# Fitting a nanobody to a Kordia NTF2 family protein

The starting design is a 116-residue nanobody modelled against a nuclear transport factor 2 family protein from Kordia.

Target sequence: MKQLIIILFLGFSINSFAQNQKIPHAEAVKTIDGVLTRMLQLLSVEKGETIDTESLRKLFLTNATFSVRAPDKSYPNPFETVSLDDFIASLKDSYYEQGFEEKEIGKVVNEFNGIANVFQSFKGSDSEENTQKGINSYQLVYLENRWWIANMIWTFETDTVKIPKKYLQKGK

Starting nanobody: QVQLVESGGGLVRTGGSLRLSCAASGSNVRILIVKWYRQAPGLQREWIATIWSLAFEHYASSVEGRFTGSRENEETVYLYLNNLEPEDTAVYYCEVLLSGSDETYWGQGTQVTVSS

In silico complex, binder last:
Amino acid sequence: MKQLIIILFLGFSINSFAQNQKIPHAEAVKTIDGVLTRMLQLLSVEKGETIDTESLRKLFLTNATFSVRAPDKSYPNPFETVSLDDFIASLKDSYYEQGFEEKEIGKVVNEFNGIANVFQSFKGSDSEENTQKGINSYQLVYLENRWWIANMIWTFETDTVKIPKKYLQKGK
Amino acid sequence: QVQLVESGGGLVRTGGSLRLSCAASGSNVRILIVKWYRQAPGLQREWIATIWSLAFEHYASSVEGRFTGSRENEETVYLYLNNLEPEDTAVYYCEVLLSGSDETYWGQGTQVTVSS
């Protein structure tokens, strides 16, 4: 007597795609590393996605400031500062609909009694091989049983000025 | 009320150059983002450049290396058009995001005509 073995069909959906899961807000804000990880995760989007600016806003003090020092730019003022509202508004630009990624490639944390500063080395990239490296400089404060980002200043590597090895350390 | 004015268009020969201006007027205006578009007759409006106050500039491949944005001040941004070709003939528009706003403003356009 022969028994028929039923072969289970295990199929891939050829249209499957991986969704990146972001660290939840409540978990993220318990630690400095968590809040900065969530910030970079929220800034990173696939093609056709938009940045979740409402979730991103919740990481910052309402009076947070955002500044860039633009090395190699021929601006009258090579240092620009914007408010949280203006920073959030700028992230709604359609540029981010093409895909964008910002990764941490190192950081140095200094913490004392509910305040911190961080130099976070980053690599930003888009879908067309355009990459930039630089440093995000943060001030953070512990209030209301959580960490908040109080401000950011960032700048970029140039052809002649590279990120020092001391800022390429993981999670100090 | 904020008004946006493009200027600097005109007639130019192939290989020539123009400087377009995008100027916002009003009390306490500051440009955060300028996006440049162009529309040739019978075609859809085409994005060509974005200039951010946060030190980022992005260009369409059709104009990269020939067109360059520059911020004059908080109220005025330039677009330098170099090595112009007849295919660059279009009405050029700026769209701006201003500080304190979550909506954009458009200018009325400036004509660029490139002759052979």
């Amino acid at each position: 007597m022969k028994q028929l073995i039923i072969i289970l069909f295990l199929g891939f959906s050829i249209n499957s795609f991986a969704q990146n899961q972001k660290i939840p807000h409540a978990e993220a804000v318990k630690t400095i590393d968590g809040v900065l990880t969530r910030m970079l995760q929220l800034l990173s989007v696939e093609k056709g996605e938009t940045i979740d600016t409402e979730s991103l806003r919740k990481l910052f003090l309402t009076n947070a400031t955002f500044s860039v020092r633009a090395p190699d730019k021929s601006y009258p003022n090579p240092f620009e500062t914007v408010s949280l509202d203006d920073f959030i508004a700028s992230l709604k630009d359609s540029y981010y609909e093409q895909g964008f990624e910002e990764k941490e490639i190192g950081k140095v944390v200094n913490e004392f009694n509910g305040i911190a500063n961080v130099f976070q080395s980053f690599k930003g990239s888009d879908s067309e091989e355009n990459t930039q490296k630089g440093i995000n400089s943060y001030q953070l404060v512990y209030l209301e049983n959580r960490w908040w980002i109080a401000n950011m200043i960032w700048t970029f590597e140039t052809d002649t000025v590279k990120i020092p090895k001391k800022y390429l350390q993981k999670g100090k | 009320q904020v008004q946006l004015v493009e200027s600097g268009g005109g007639l130019v020969r192939t290989g020539g150059s123009l400087r377009l201006s995008c100027a916002a007027s009003g009390s306490n205006v500051r440009i955060l983002i300028v996006k440049w578009y162009r529309q040739a007759p019978g075609l859809q409006r085409e994005w060509i450049a974005t200039i951010w106050s946060l030190a980022f500039e992005h260009y369409a491949s059709s104009v990269e290396g020939r067109f360059t944005g520059s911020r004059e001040n908080e109220e005025t941004v330039y677009l330098y058009l170099n090595n112009l070709e007849p295919e660059d003939t279009a009405v050029y528009y700026c769209e701006v995001l201003l500080s304190g706003s979550d909506e954009t403003y458009w200018g009325q356009g400036t004509q660029v005509t490139v002759s052979s």

Numbering runs sequentially along each chain, without an antibody scheme. All structures here are computed, and every gain, loss or tie in binding is a prediction rather than a measurement.

The nanobody's CDR2 loop sets W52, F56 and H58 against target Y95, while L54 meets target strand residues V68, V82 and W154. In CDR1, R30 reaches target E80 and T81, and K35 pairs with target D93. CDR3 hydrogen-bonds to target D86 through S99 and the G100 backbone.

## 1. W52L

Would W52L make the nanobody hold on more firmly? Yes, the prediction is a firmer hold. The smaller CDR2 side chain gives up target S90 but keeps D93 and Y95. The pose shifts, moving binder L54 from target V82 and W154 toward A70, Y75 and P78. Tryptophan may be bulkier than this site prefers. The replacement carries forward.

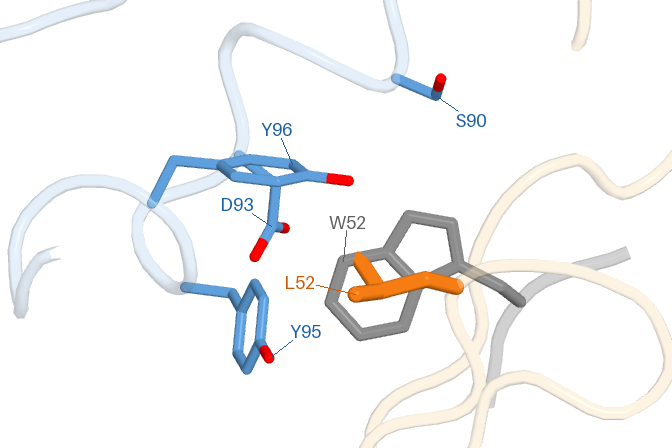
W52L beside target S90, D93, Y95 and Y96, with the old side chain gray, the new one orange and target residues blue. The close-ups each come from a single predicted structure, whose polar contacts are dashed; the description keeps to bonds found in a majority of the models.

## 2. L32E

Is L32E predicted to improve on the running best? No, it is a large step backward. CDR1's L32 rests against target D86, and with glutamate there the model finds no reliable pose. Repulsion between the acids is a plausible cause.

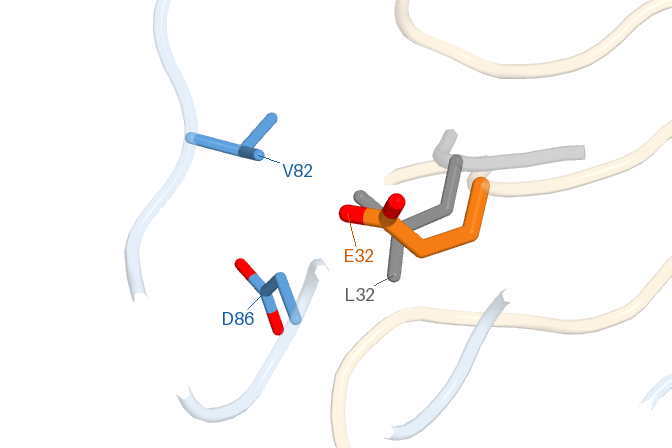
L32E near target V82 and D86.

## 3. R30L

Does R30L send predicted binding up, down or nowhere? Sharply down. Arginine hydrogen-bonds to the backbone of target T81, whereas leucine finds no lasting partner and the pose shifts. Losing a positive charge near target E80 may also hurt.

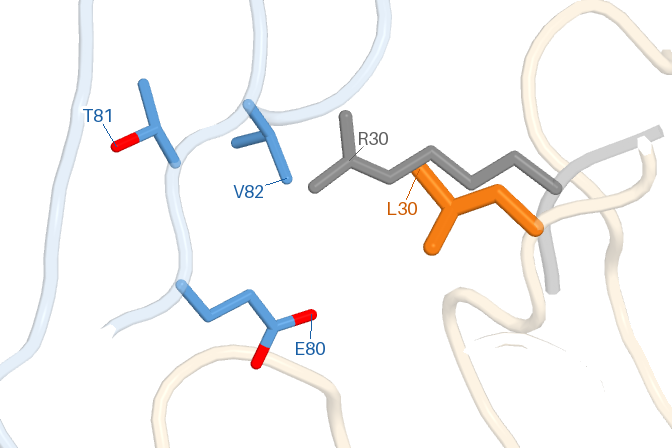
R30L near target E80, T81 and V82.

## 4. S53T

Is S53T enhancing, neutral or detrimental for computed affinity? Detrimental. CDR2's serine only grazes target E80, while threonine hydrogen-bonds to it and touches V82. However, binder I33 loses target S90 and binder L54 changes partners, so the rearrangement may cost more than the new bond earns.

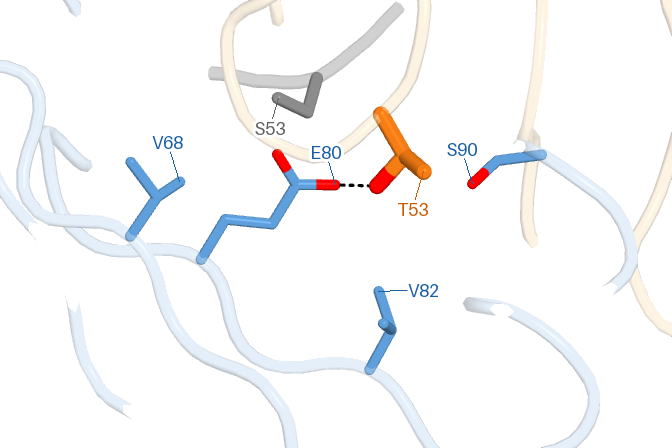
S53T among target V68, E80, V82 and S90.

## 5. S99L

Would S99L tighten the modelled grip? No, it loosens it greatly. Leucine has no hydroxyl to continue serine's hydrogen bond with target D86, and no dependable pose emerges. A greasy side chain probably suits this acidic spot poorly.

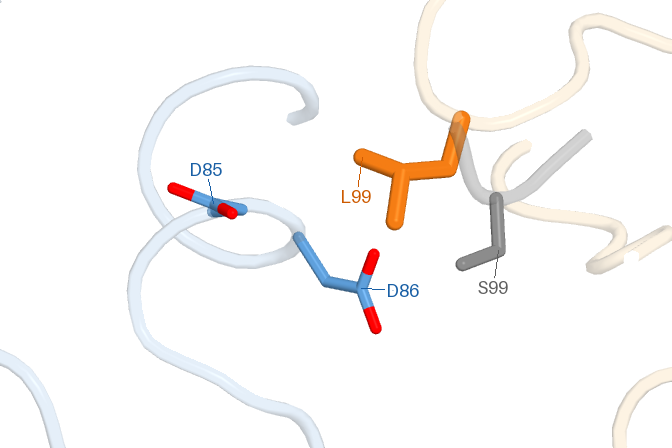
S99L near target D85 and D86.

## 6. S99T

Does S99T beat the running best? No, it is predicted to be far worse. Threonine retains a hydroxyl, yet it merely leans on target D86 without serine's hydrogen bond. Its extra methyl group may spoil the geometry.

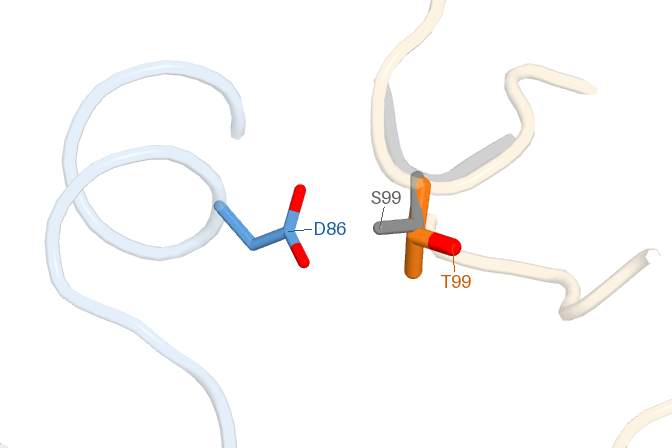
S99T beside target D86.

## 7. L54Q+H58S

Which way does L54Q+H58S move predicted binding? Steeply down. Glutamine leaves leucine's patch, which includes target V68, A70 and Y75, for F87 and W154. Binder S58 still touches target Y95, as histidine did. A polar group among hydrophobic neighbours is a reasonable suspect, though neither replacement is tested alone.

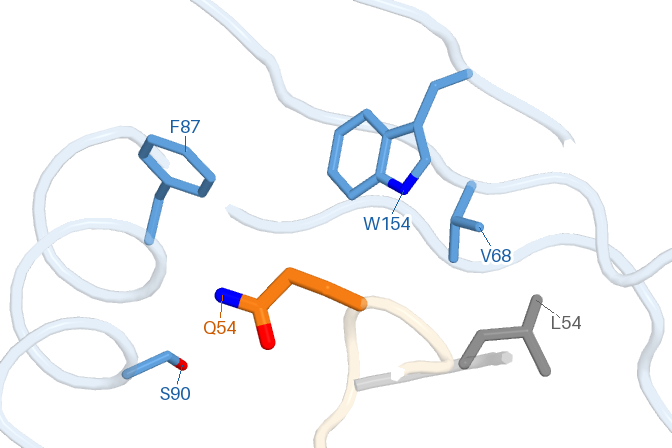
L54Q with target V68, F87, S90 and W154, the old binder overlaid on the new pose.

## 8. R30V+L54Y

How does R30V+L54Y rate for computed affinity? Strongly detrimental. Valine loses arginine's bond to target T81. Tyrosine lies against target A70, K73, Y75 and E80, but lacks leucine's V68 contact and backbone bond to E80. The pose shifts, and either replacement could be responsible.

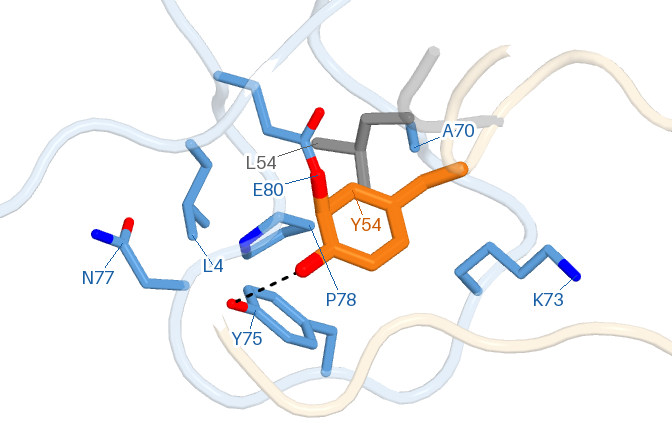
L54Y near target A70, K73, Y75 and E80.

## 9. L52F+F56L

Would L52F+F56L give a firmer hold? Yes, according to the model. Binder F52 keeps target D93 and Y95, while binder L56 keeps Y95 but drops target F100. The pose shifts, bringing binder L54 onto target V82, F87 and W154. Moving the aromatic ring may improve the fit, but the credit belongs to the pair, and both carry forward.

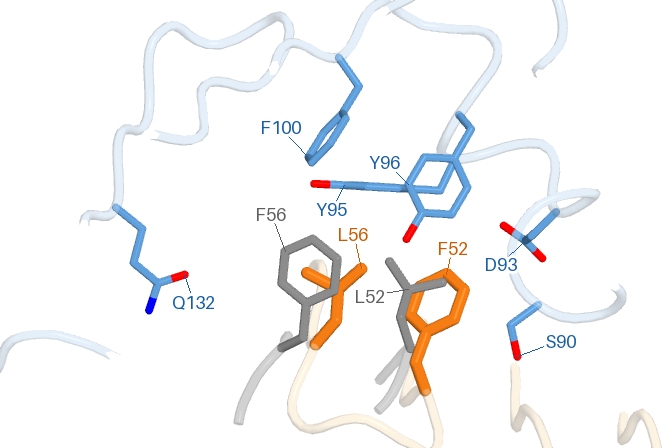
L52F and F56L with target D93, Y95, Y96 and F100.

## 10. F52N+S99P

Is F52N+S99P an advance on the running best? No, a large predicted setback. Asparagine abandons phenylalanine's contacts with target D93 and Y95 and just brushes S90. Proline cannot donate serine's hydrogen bond to target D86. Both losses plausibly contribute.

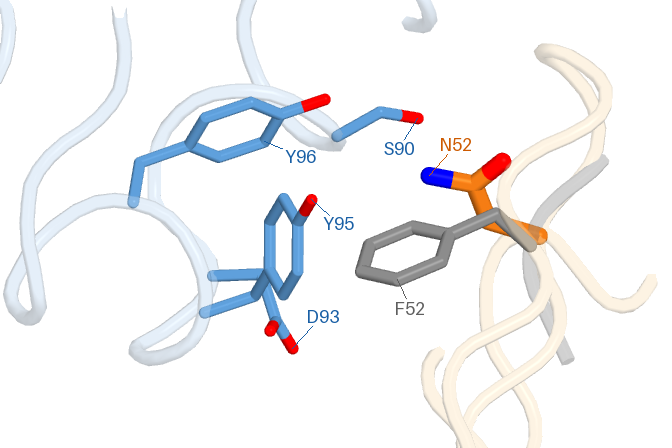
F52N near target S90, D93, Y95 and Y96.

## 11. S53N+E57R

Does computed binding rise, fall or stay flat with S53N+E57R? It falls. Asparagine turns serine's glancing contacts into packing with target V82 and a hydrogen bond to S90. Arginine bonds to target N77 but forfeits glutamate's salt bridge to K73 and bond to Y75. The charge reversal may be the costlier half.

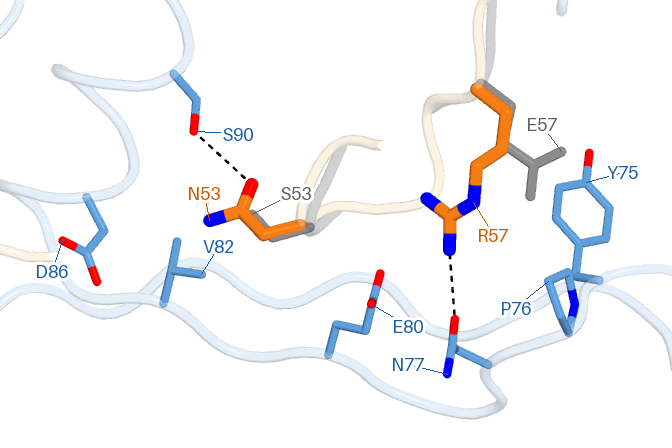
S53N and E57R with target Y75, N77, V82 and S90.

## 12. L56A

Does L56A enhance, preserve or harm predicted affinity? It harms it. Alanine no longer reaches target Y95, and binder F52 loses that ring too. Leucine's bulk seems to support the packing of both positions.

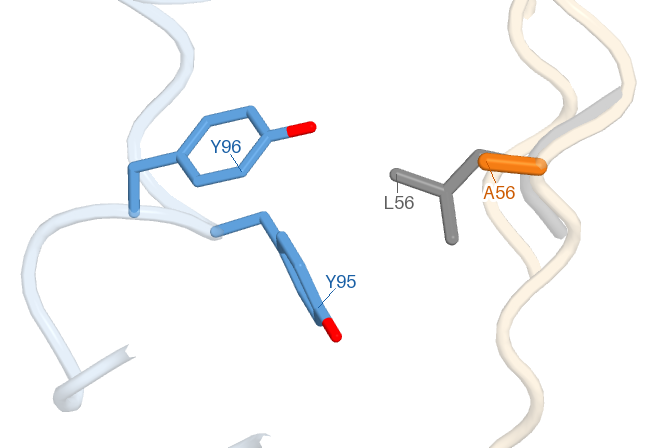
L56A near target Y95 and Y96.

## 13. N28D

Would N28D hold the target more firmly? No, the modelled hold is about the same. Neither side chain makes lasting target contact from this CDR1 position, which probably explains why the added charge is tolerated. The running best keeps N28.

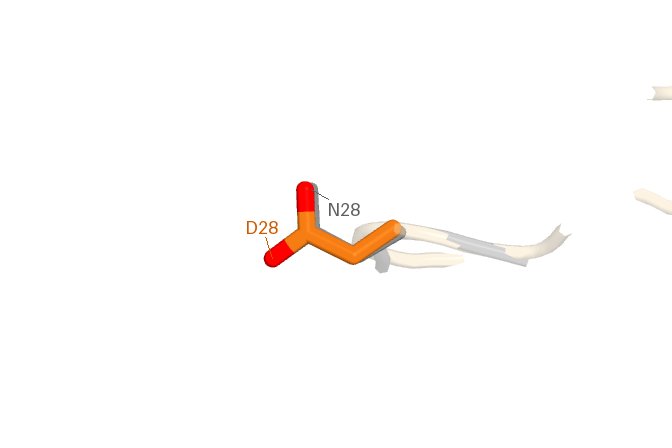
N28D, with no target residue close enough to draw.

## 14. L56D

Is L56D expected to outdo the running best? No, it falls far behind. Aspartate trades leucine's packing against target Y95 for a hydrogen bond to Y96. A charged group appears to be a poor substitute for hydrocarbon beside these rings.

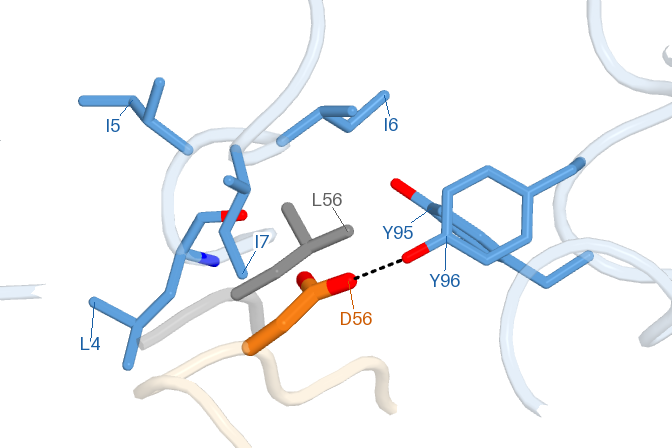
L56D with target Y95, Y96 and residues L4 to I7.

## 15. A55P

Is predicted binding up, down or flat with A55P? Down. Proline keeps alanine's contact with target V68 and adds Y75. Meanwhile, binder E57 and R71 lose target Y75, and binder L54 loses target F87. The rigid ring may distort CDR2.

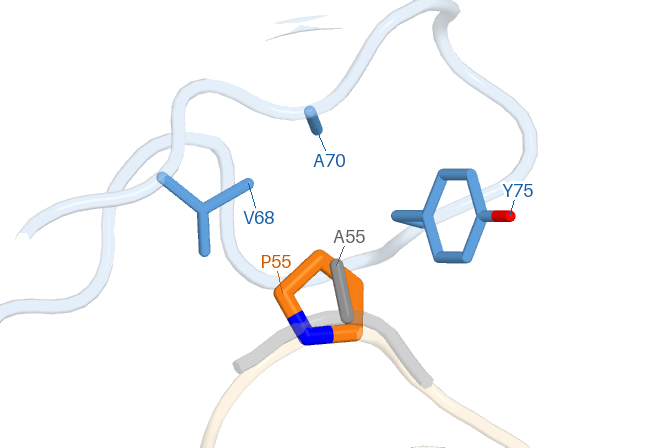
A55P beside target V68, A70 and Y75.

## 16. H58T

What does H58T do to computed affinity? It is roughly neutral. Threonine rests on target Y95 as histidine does, suggesting that this CDR2 contact needs no ring. Binder R30 gains a salt bridge to target D86 without evident benefit, and H58 stays.

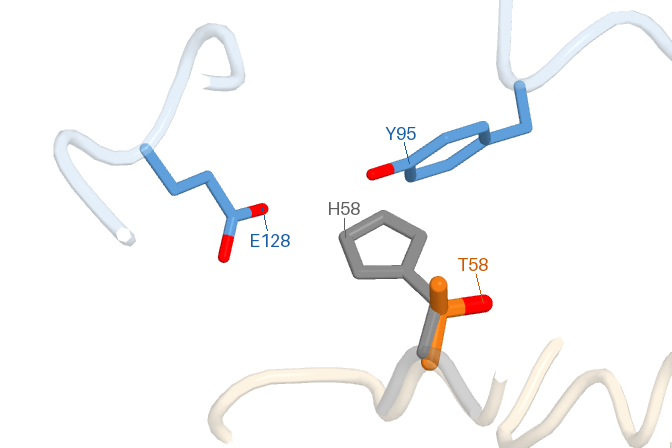
H58T near target Y95 and E128.

## 17. R30H+L54V

Would R30H+L54V strengthen the predicted hold? No, it weakens it greatly. Histidine bonds to target E80 in place of T81. The shorter valine keeps target V68, V82 and W154 but misses F87, and binder L56 slips off target Y95. The blame cannot be divided between the replacements.

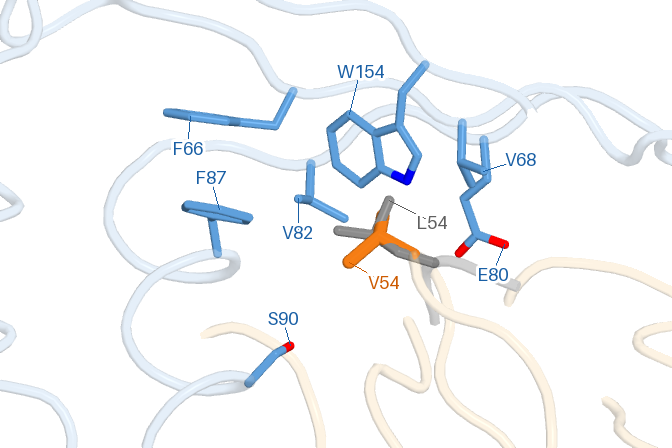
L54V among target V68, V82, F87 and W154.

## 18. S53K

Does S53K improve on the running best? Yes, it is a predicted improvement. Where serine only brushes the surface, lysine lies along target E80 and V82. Its flexible chain and positive charge may suit that partly greasy, partly acidic spot, although it forms no salt bridge. Binder F52 gains target Y96 and binder G100 bonds to target D86, while binder R30 loses T81. The replacement is kept.

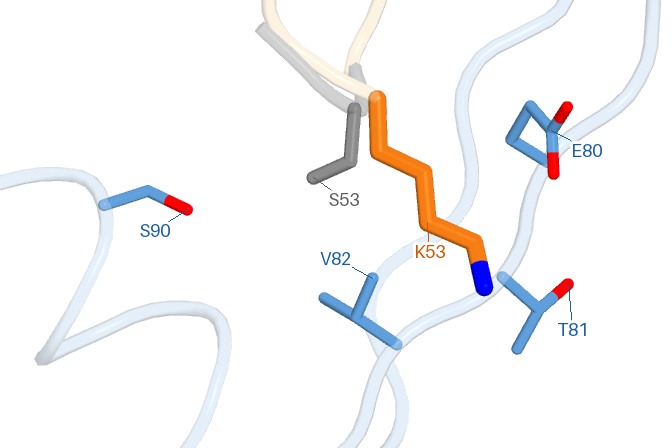
S53K near target E80, T81, V82 and S90.

## What this target wants

The best design overall carries W52F+S53K+F56L, all in CDR2, and is predicted to bind far better than the start.

Final nanobody: QVQLVESGGGLVRTGGSLRLSCAASGSNVRILIVKWYRQAPGLQREWIATIFKLALEHYASSVEGRFTGSRENEETVYLYLNNLEPEDTAVYYCEVLLSGSDETYWGQGTQVTVSS

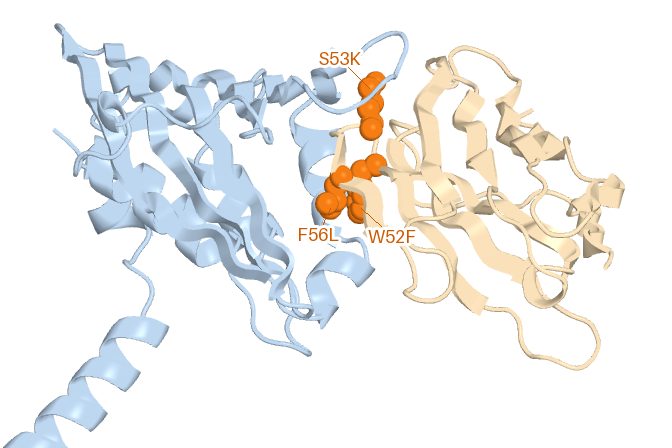
The final complex, with the target pale blue, the binder pale orange and side chains that differ from the start as orange spheres.

The predictions favor hydrophobic CDR2 side chains on two patches. Binder F52 and L56 cover target Y95, and binder L54 sits among target V68, V82, F87 and W154. Leucine looks the safest choice at 54, though its alternatives appear only in paired replacements. Lysine is the preferred neighbour at 53, and alanine does better than proline at 55.

Around that core, the models favor serine at binder position 99 for target D86, and retain the salt bridges from binder K35 to target D93 and binder E57 to target K73. R30 also seems worth keeping, although the final contacts do not explain why. Positions 28 and 58 tolerate the replacements tried.

The predictions argue against an acid at 32 or 56, shrinking 56 to alanine, and even modest extra bulk at 99. A new hydrogen bond is no guarantee of a predicted gain when the surrounding packing suffers.